Fitting an antibody Fv to a bacterial acyltransferase

The site on this bacterial acyltransferase posed a problem of mixed chemistry. Its short strands and glycine-rich loops set aliphatic side chains among arginines and carboxylates, so a binder had to cover greasy surface without stranding charges away from water. Every structure and outcome here came from computation, and none was measured at the bench.

Target: MPPNPYNAHARITGEPVIGEGTWIGAFTVLDGGGGLLRIGDGCDIAAGAQIYTHSSMRRCVSGRAYGAVDREAVSIGNHVFVGPHVTIMPGVSVGDSAAILAGSVVTRDVAARSLVAGVPARPIGHLDIDGAEVRVVYHRAEQDPGTAV

Starting Fv: VH: EVQLQESGPSLVKPSQTLSLTCSVTGDSITDGFRSWIRKFPGNKLEYMGYIFPHDEILYHPSLKSRISITRDTSKNQYYLQLNSVTTEDTATYYCASKNGVVWGAGTTVTVSS VL: DIVLTQSPATLSVTPGDSVSLSCRASQSVKFALHWYQQKSHESPRLLIKYADLLESGIPSRFSGSGSGTDFTLSINSVETEDFGMYFCQQARRGSITFGGGTKLEIK

Predicted structure:
Amino acid sequence: MPPNPYNAHARITGEPVIGEGTWIGAFTVLDGGGGLLRIGDGCDIAAGAQIYTHSSMRRCVSGRAYGAVDREAVSIGNHVFVGPHVTIMPGVSVGDSAAILAGSVVTRDVAARSLVAGVPARPIGHLDIDGAEVRVVYHRAEQDPGTAV
Amino acid sequence: EVQLQESGPSLVKPSQTLSLTCSVTGDSITDGFRSWIRKFPGNKLEYMGYIFPHDEILYHPSLKSRISITRDTSKNQYYLQLNSVTTEDTATYYCASKNGVVWGAGTTVTVSS
Amino acid sequence: DIVLTQSPATLSVTPGDSVSLSCRASQSVKFALHWYQQKSHESPRLLIKYADLLESGIPSRFSGSGSGTDFTLSINSVETEDFGMYFCQQARRGSITFGGGTKLEIK
């Protein structure tokens, strides 16, 4: 495995761009070896999170009649919270200051300051940020899911 | 500091095979993406092929039938082979890292009778 | 294949002018667009990656903007060392293509 300047138990492949002040938790997978991976400044990538830039699904299920591995870039903005055991699929862009709650599987883009959760993840609210004041505003149907961030 | 250096012939005859070497220092060729890119007279850039850390190779579709990219991890080198060249393959050939942060100096290859 | 169209083909300016170079993609590349400079007799140099991220060591007079299909490289107050070729490059889906380039030359 390549050297890891962040966490001894993180698996970082390829040459992802990782911004200043970003914290990388143990047992994470940061796949910059399949396609381009960018992670901005000041993010938290919590323990067990997995970010993929490639998929062999079509190659596998076609019995290799489809012979290629599909590759798509992933971008994570600045100050993004990626909760424990979150999975981010190839091709996803996550906007600045978004929060992805624990255990979510992200298959679509996440807007800036959006709060998302679930499998597949969907927006459940947004974040109003004013300096040190952070207010979580849930959608009416999603009010306070009880999940710690 | 990571450095890439191309080497090979500067003149190749039509119908022959062009063979180039990229020598890498300061980094292992298995740790990142490596590519071959060429620049034609007239300043057009063409991505030729791309070797992934896990050995999959993606070639430009127009070159698929006559291009080969290989590597030798013990020498920390990777190679370009372009078969059946024509005068239209005259270009400056570069090796480069995934993100384009590090490029070799380039080697100019002329295909001429 | 994703085609990148750069305009103008040539831009003649006086040092001190501010300029903008355009790159348009035939289909969305989201954020996966990079800008390179190539001066005569030099290898390409990465300026901007991921549409708007300035590469380390590149002067702050360079900036990038845009997403999806329309991208701009801006140079605030062009200096004499800035003349040369500028290329955009996309890498959204694993395939890589380059634009045709813009030549920035002294008026």

Numbering is sequential along each chain, not by an antibody scheme. Binder residues are marked heavy or light, and all others belong to the target. The starting Fv, the first working design, could not be placed reliably on the target.

With tyrosine in place of heavy Gly32 (CDR-H1) and tryptophan in place of heavy Glu56 (CDR-H2), binding would probably be compromised. Neither parent nor mutant had a dependable position, so no contacts could explain the loss.

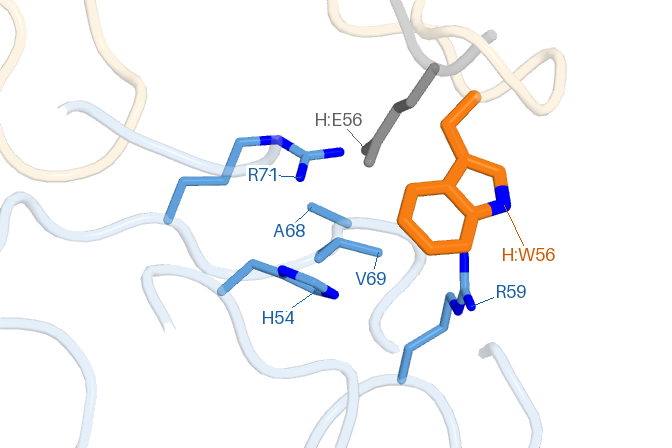
Tryptophan in place of heavy Glu56 near target Arg59, Val69 and Arg71, with the old side chain gray, the new one orange and target residues blue. Dashes in these pictures mark polar contacts in a single prediction; the text counts only contacts that most of the models share.

Given arginine in place of light Tyr50 (CDR-L2) and proline in place of light Ala91 (CDR-L3), the Fv was expected to bind worse. Its placement stayed uncertain, as did the cause.

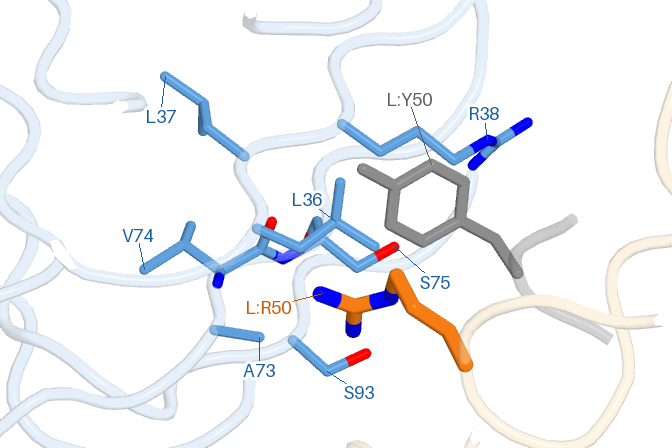
Arginine in place of light Tyr50, with target Leu36, Leu37 and Arg38.

According to the prediction, the mutant with arginine in place of heavy Gly32 and glutamate in place of light Lys30 (CDR-L1) bound worse than the working design. Again there was no trustworthy interface to interpret, and the starting sequence stayed.

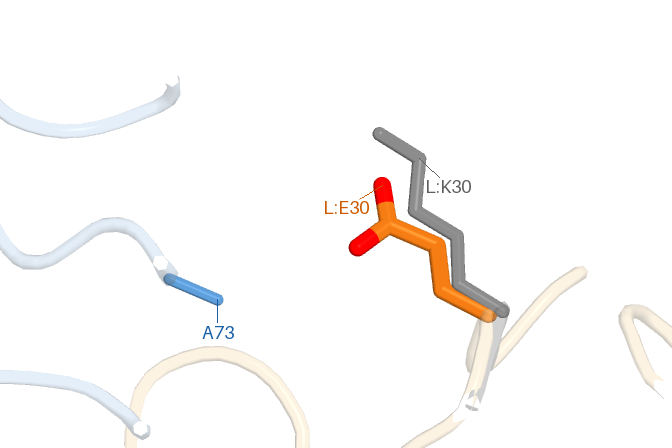
Glutamate in place of light Lys30 near target Ala73, with the old binder laid onto the new pose.

With tyrosine in place of heavy Lys98 (CDR-H3) and proline in place of light Gly94 (CDR-L3), binding was predicted to improve. The Fv now took up a definite position, the tyrosine resting against target Leu36 and the proline grazing Arg71. An aromatic ring plausibly suited leucine better than a charged amine did, and proline may have stiffened its loop, but their contributions could not be separated. Both entered the working design.

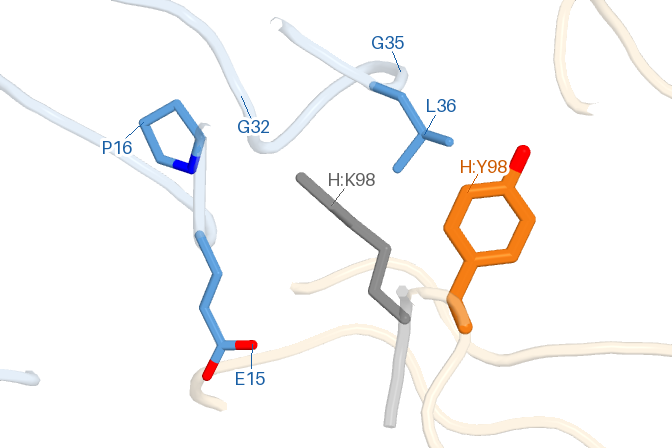
Tyrosine in place of heavy Lys98, with target Glu15, Gly35 and Leu36.

Given glutamate in place of heavy Pro53 and aspartate in place of heavy Glu56, both in CDR-H2, the Fv was expected to bind worse. The proline had lain against target Gly33, and heavy Glu56 had formed salt bridges with Arg59 and Arg71. The mutant could no longer be placed reliably, perhaps because the loop had changed shape, and was dropped.

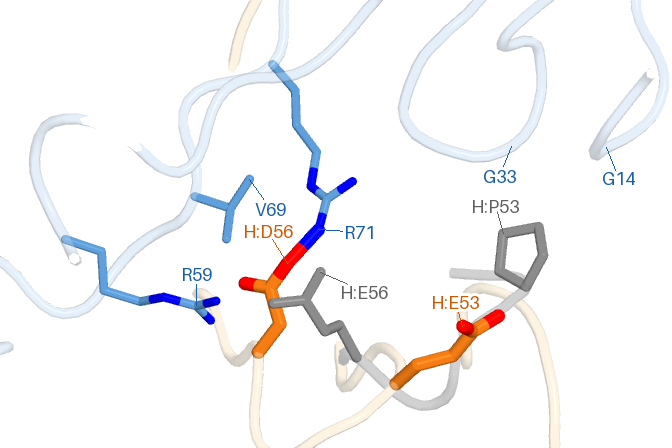
Glutamate in place of heavy Pro53 and aspartate in place of heavy Glu56, with target Gly33, Arg59 and Arg71.

As modelled, the mutant with tyrosine in place of heavy Phe52 (CDR-H2) and glutamate in place of heavy Pro53 bound worse than the working design. Either ring met target Arg71, but the glutamate found no lasting partner where proline had covered Gly33. The Fv shifted, gaining a salt bridge from light Asp52 to Arg38 while light Arg93 lost its packing against Glu72. Neither substitution was kept.

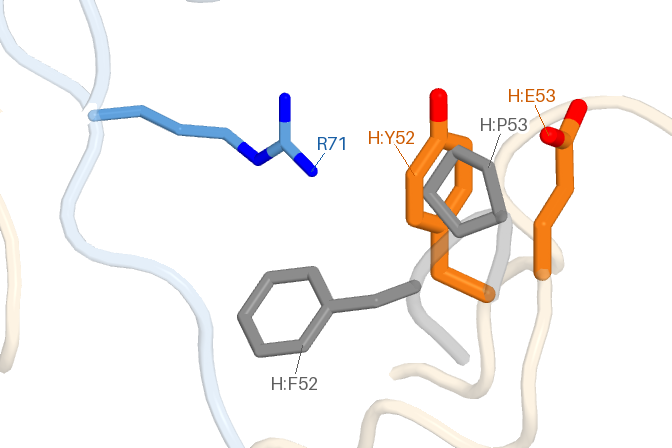
Tyrosine in place of heavy Phe52 and glutamate in place of heavy Pro53 near target Arg71, with the old binder laid onto the new pose.

With phenylalanine in place of light Tyr50 and methionine in place of light Leu53, both in CDR-L2, predicted binding was greatly improved. The ring, now without its hydroxyl, stayed against target Leu36 and Arg38 and exchanged Val17 for Leu37. Methionine kept the leucine's contact with Arg38 and also reached Val17. Elsewhere, light Asp52 formed a salt bridge with Arg38, and heavy Glu56 met Val69. Together the nonpolar ring and flexible thioether seemed to fit this largely aliphatic patch better, and both were carried forward.

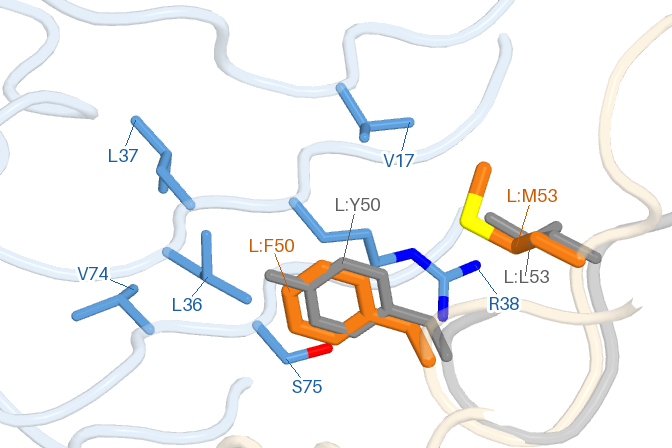
Phenylalanine in place of light Tyr50 and methionine in place of light Leu53, with target Val17, Leu36, Leu37 and Arg38.

Given tyrosine in place of light Phe50 and glycine in place of light Ala91, the Fv was expected to bind far worse. The ring traded target Leu37 back for Val17, heavy Asn99 lost its hydrogen bond to Glu15, and heavy Glu56 no longer leaned on Val69. Glycine, like alanine, only brushed Leu36 and Ala73. The hydroxyl may have unsettled the fit, though a looser CDR-L3 could have contributed. The working design stood.

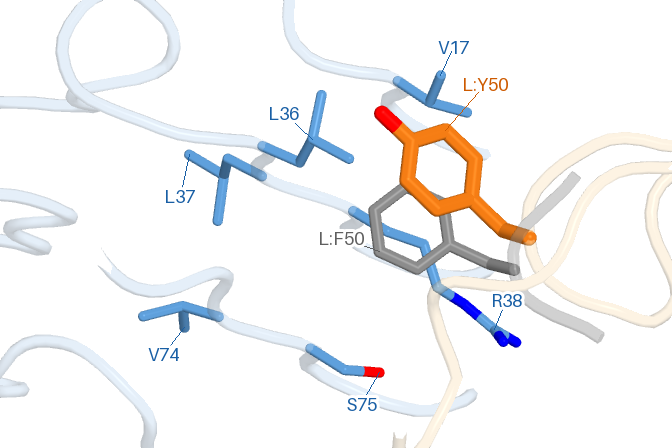
Tyrosine in place of light Phe50, with target Val17, Leu36, Leu37 and Arg38.

According to the prediction, the mutant with tyrosine in place of heavy Phe52 and glycine in place of light Ala91 bound worse than the working design, and it was set aside. Contacts with target Arg71, Leu36 and Ala73 were essentially unchanged and did not explain the loss. Since the preceding mutant shared the glycine, a hydroxyl appeared costlier at light position 50 than at heavy position 52.

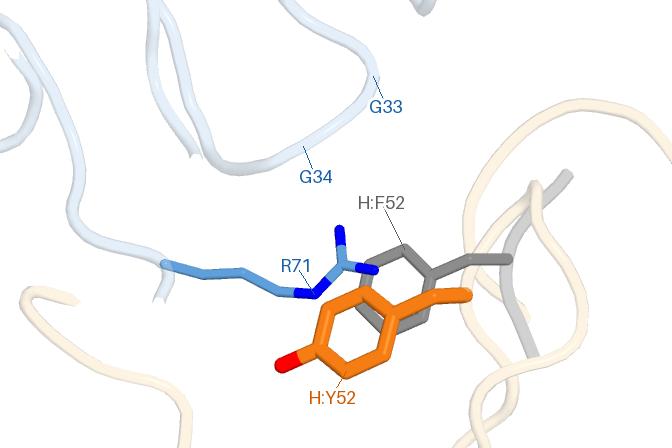
Tyrosine in place of heavy Phe52, with target Gly33, Gly34 and Arg71.

With glycine in place of heavy Leu58 (CDR-H2) and glutamine in place of heavy Asn99 (CDR-H3), computed binding was severely compromised. Glycine gave up a glancing contact with target Arg71. Glutamine lay against Leu36 instead of hydrogen bonding to Glu15, suggesting that the longer amide missed its partner. A new backbone hydrogen bond between light Phe50 and Arg38 did not compensate, and the pair was discarded.

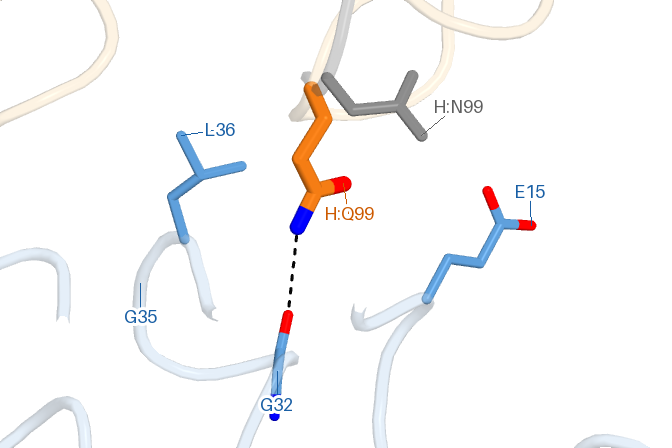
Glutamine in place of heavy Asn99, with target Glu15 and Leu36.

Given glutamate in place of heavy Asp31 (CDR-H1) and leucine in place of light Phe50, the Fv was expected to bind far worse. The aspartate had lacked a steady partner, and glutamate merely skimmed target Pro2. Leucine reached Val17, Leu36 and Arg38 but missed Leu37, while heavy Tyr98 came away from Leu36 and light Lys49 from Val17. A branched side chain may have been a poor replacement for the flat ring. Neither substitution was retained.

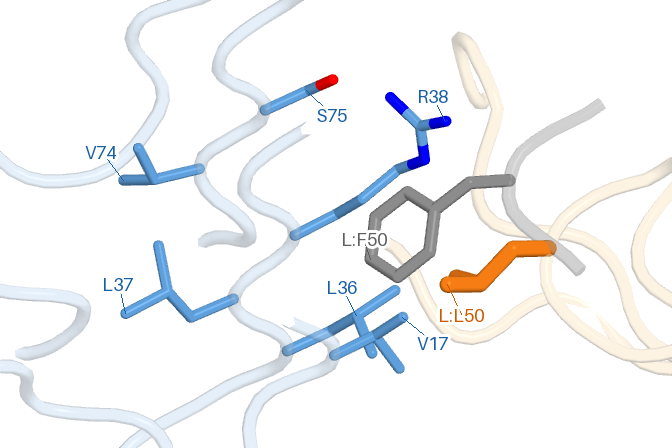
Leucine in place of light Phe50, with target Val17, Leu36, Leu37 and Arg38.

As modelled, the mutant with aspartate in place of heavy Glu56 and glutamine in place of light Arg92 (CDR-L3) bound better than the working design, and replaced it. The shorter acid let go of target Val69 but kept the salt bridge with Arg71. Glutamine surrendered a salt bridge with Glu72, preserved the main-chain pairing with Ala73 and added a hydrogen bond to that residue's backbone. Light Lys30 settled against Ser93 and light Ala91 against Leu36, so closer seating of the light chain may have outweighed the lost charge pair.

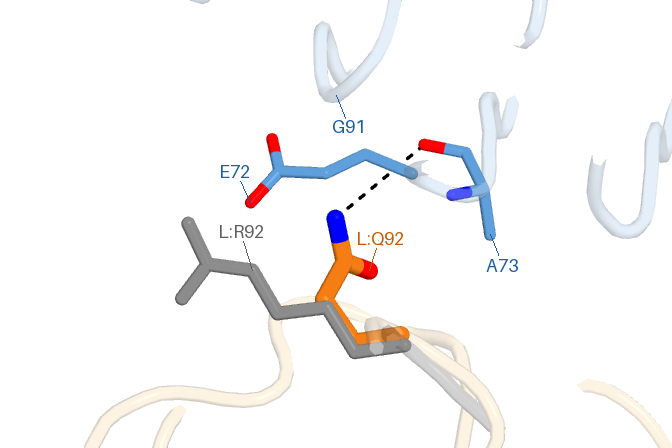
Glutamine in place of light Arg92, with target Glu72, Ala73 and Gly91.

With tyrosine in place of heavy Phe52 and arginine in place of light Gln92, predicted binding was badly compromised. The ring stayed on target Arg71. Arginine recovered the Glu72 salt bridge but lost the added bond to Ala73, while light Lys30 lost packing against Ser93 and Asp109, and light Phe31 against Ser93. The bulkier residue may have held CDR-L1 off the surface. The working design was unchanged.

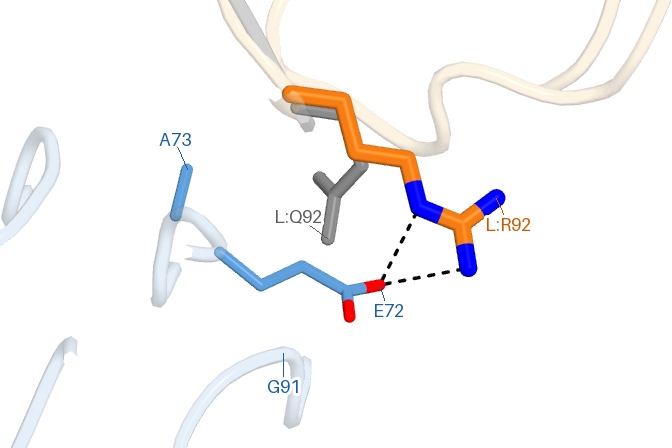
Arginine in place of light Gln92, with target Glu72, Ala73 and Gly91.

Given tyrosine in place of both heavy Phe52 and light Phe50, the Fv was expected to bind far worse. The new heavy tyrosine left target Arg71 to hydrogen bond with the Gly14 backbone, and heavy Tyr50 engaged Arg71 and Gly34. The light tyrosine bonded to the Leu37 backbone and met Val17, but no longer lay against Leu37 or Ser75, and light Asp52 lost its salt bridge with Arg38. The new hydrogen bonds apparently did not repay these losses, and the mutant was dropped.

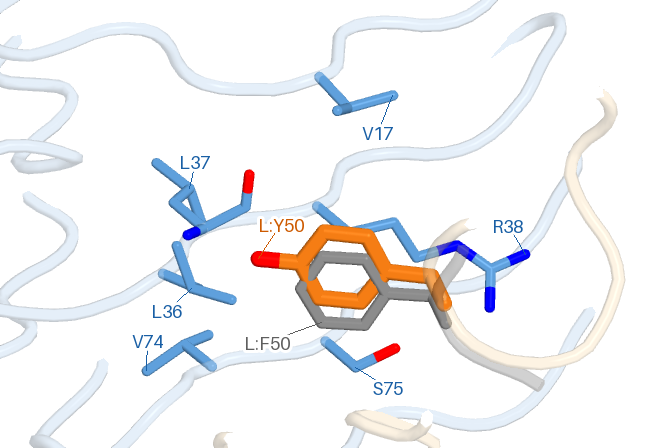
Tyrosine in place of light Phe50, with target Val17, Leu37, Arg38 and Ser75.

According to the prediction, the mutant with glutamate in place of heavy Pro53 and arginine in place of light Gln92 bound far worse than the working design. Glutamate lost the proline's faint contact with target Gly33, which heavy Phe52 now covered. Arginine again traded the added Ala73 bond for the Glu72 salt bridge, and light Lys30 again left Ser93. The repetition pointed toward arginine, although the glutamate could have shared the cost.

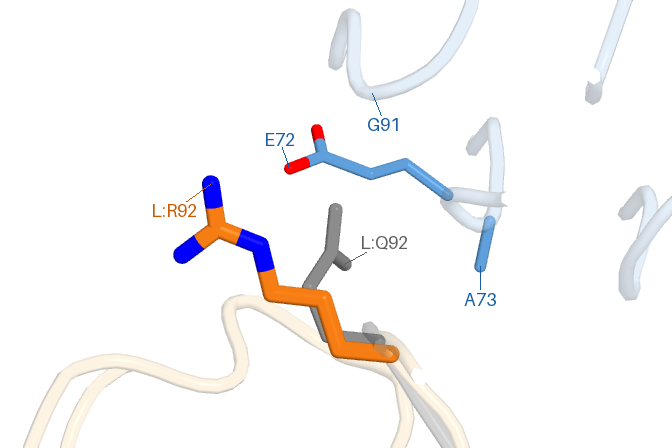
Arginine in place of light Gln92, with target Glu72, Ala73 and Gly91.

The best design overall carried heavy Asp56 and Tyr98 together with light Phe50, Met53, Gln92 and Pro94. It had a confidently modelled interface and was predicted to bind far better than the start.

Final Fv: VH: EVQLQESGPSLVKPSQTLSLTCSVTGDSITDGFRSWIRKFPGNKLEYMGYIFPHDDILYHPSLKSRISITRDTSKNQYYLQLNSVTTEDTATYYCASYNGVVWGAGTTVTVSS VL: DIVLTQSPATLSVTPGDSVSLSCRASQSVKFALHWYQQKSHESPRLLIKFADMLESGIPSRFSGSGSGTDFTLSINSVETEDFGMYFCQQAQRPSITFGGGTKLEIK

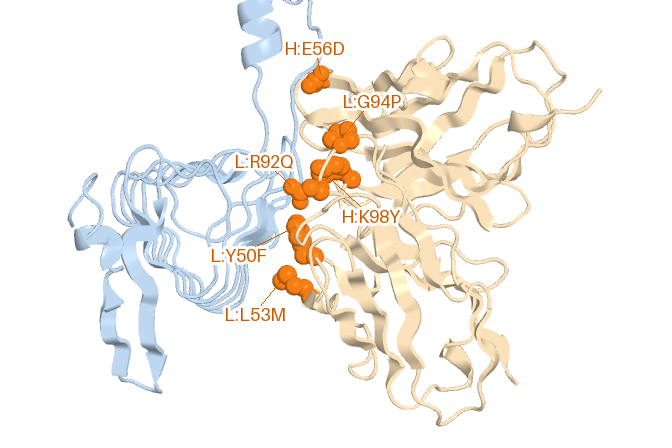
The whole final complex, with the target pale blue, the binder pale orange and side chains that differ from the start as orange spheres.

The predictions favored nonpolar cover for target Leu36 and its surroundings: a plain phenyl ring at light position 50, light Met53 spanning Val17 and Arg38, and heavy Tyr98, light His34 and light Ala91 against Leu36 itself. Around that patch they favored complementary charges, pairing heavy Asp56 with Arg71, light Asp52 with Arg38, light Lys30 with Asp109 and light Arg93 with Glu72, while the rings of heavy Phe52 and light Pro94 lay against Arg71. They also favored neutral amides of suitable reach, light Gln92 for the Ala73 backbone and heavy Asn99 for Glu15.

Because substitutions came in pairs, warnings about single residues remained inferences. The predictions argued against tyrosine or leucine at light position 50, glycine at light 91, arginine at light 92, tyrosine at heavy 52, glutamate at heavy 53, and heavy Gly58 combined with heavy Gln99. They did not favor gaining a hydrogen bond or salt bridge at the expense of the light chain's close fit.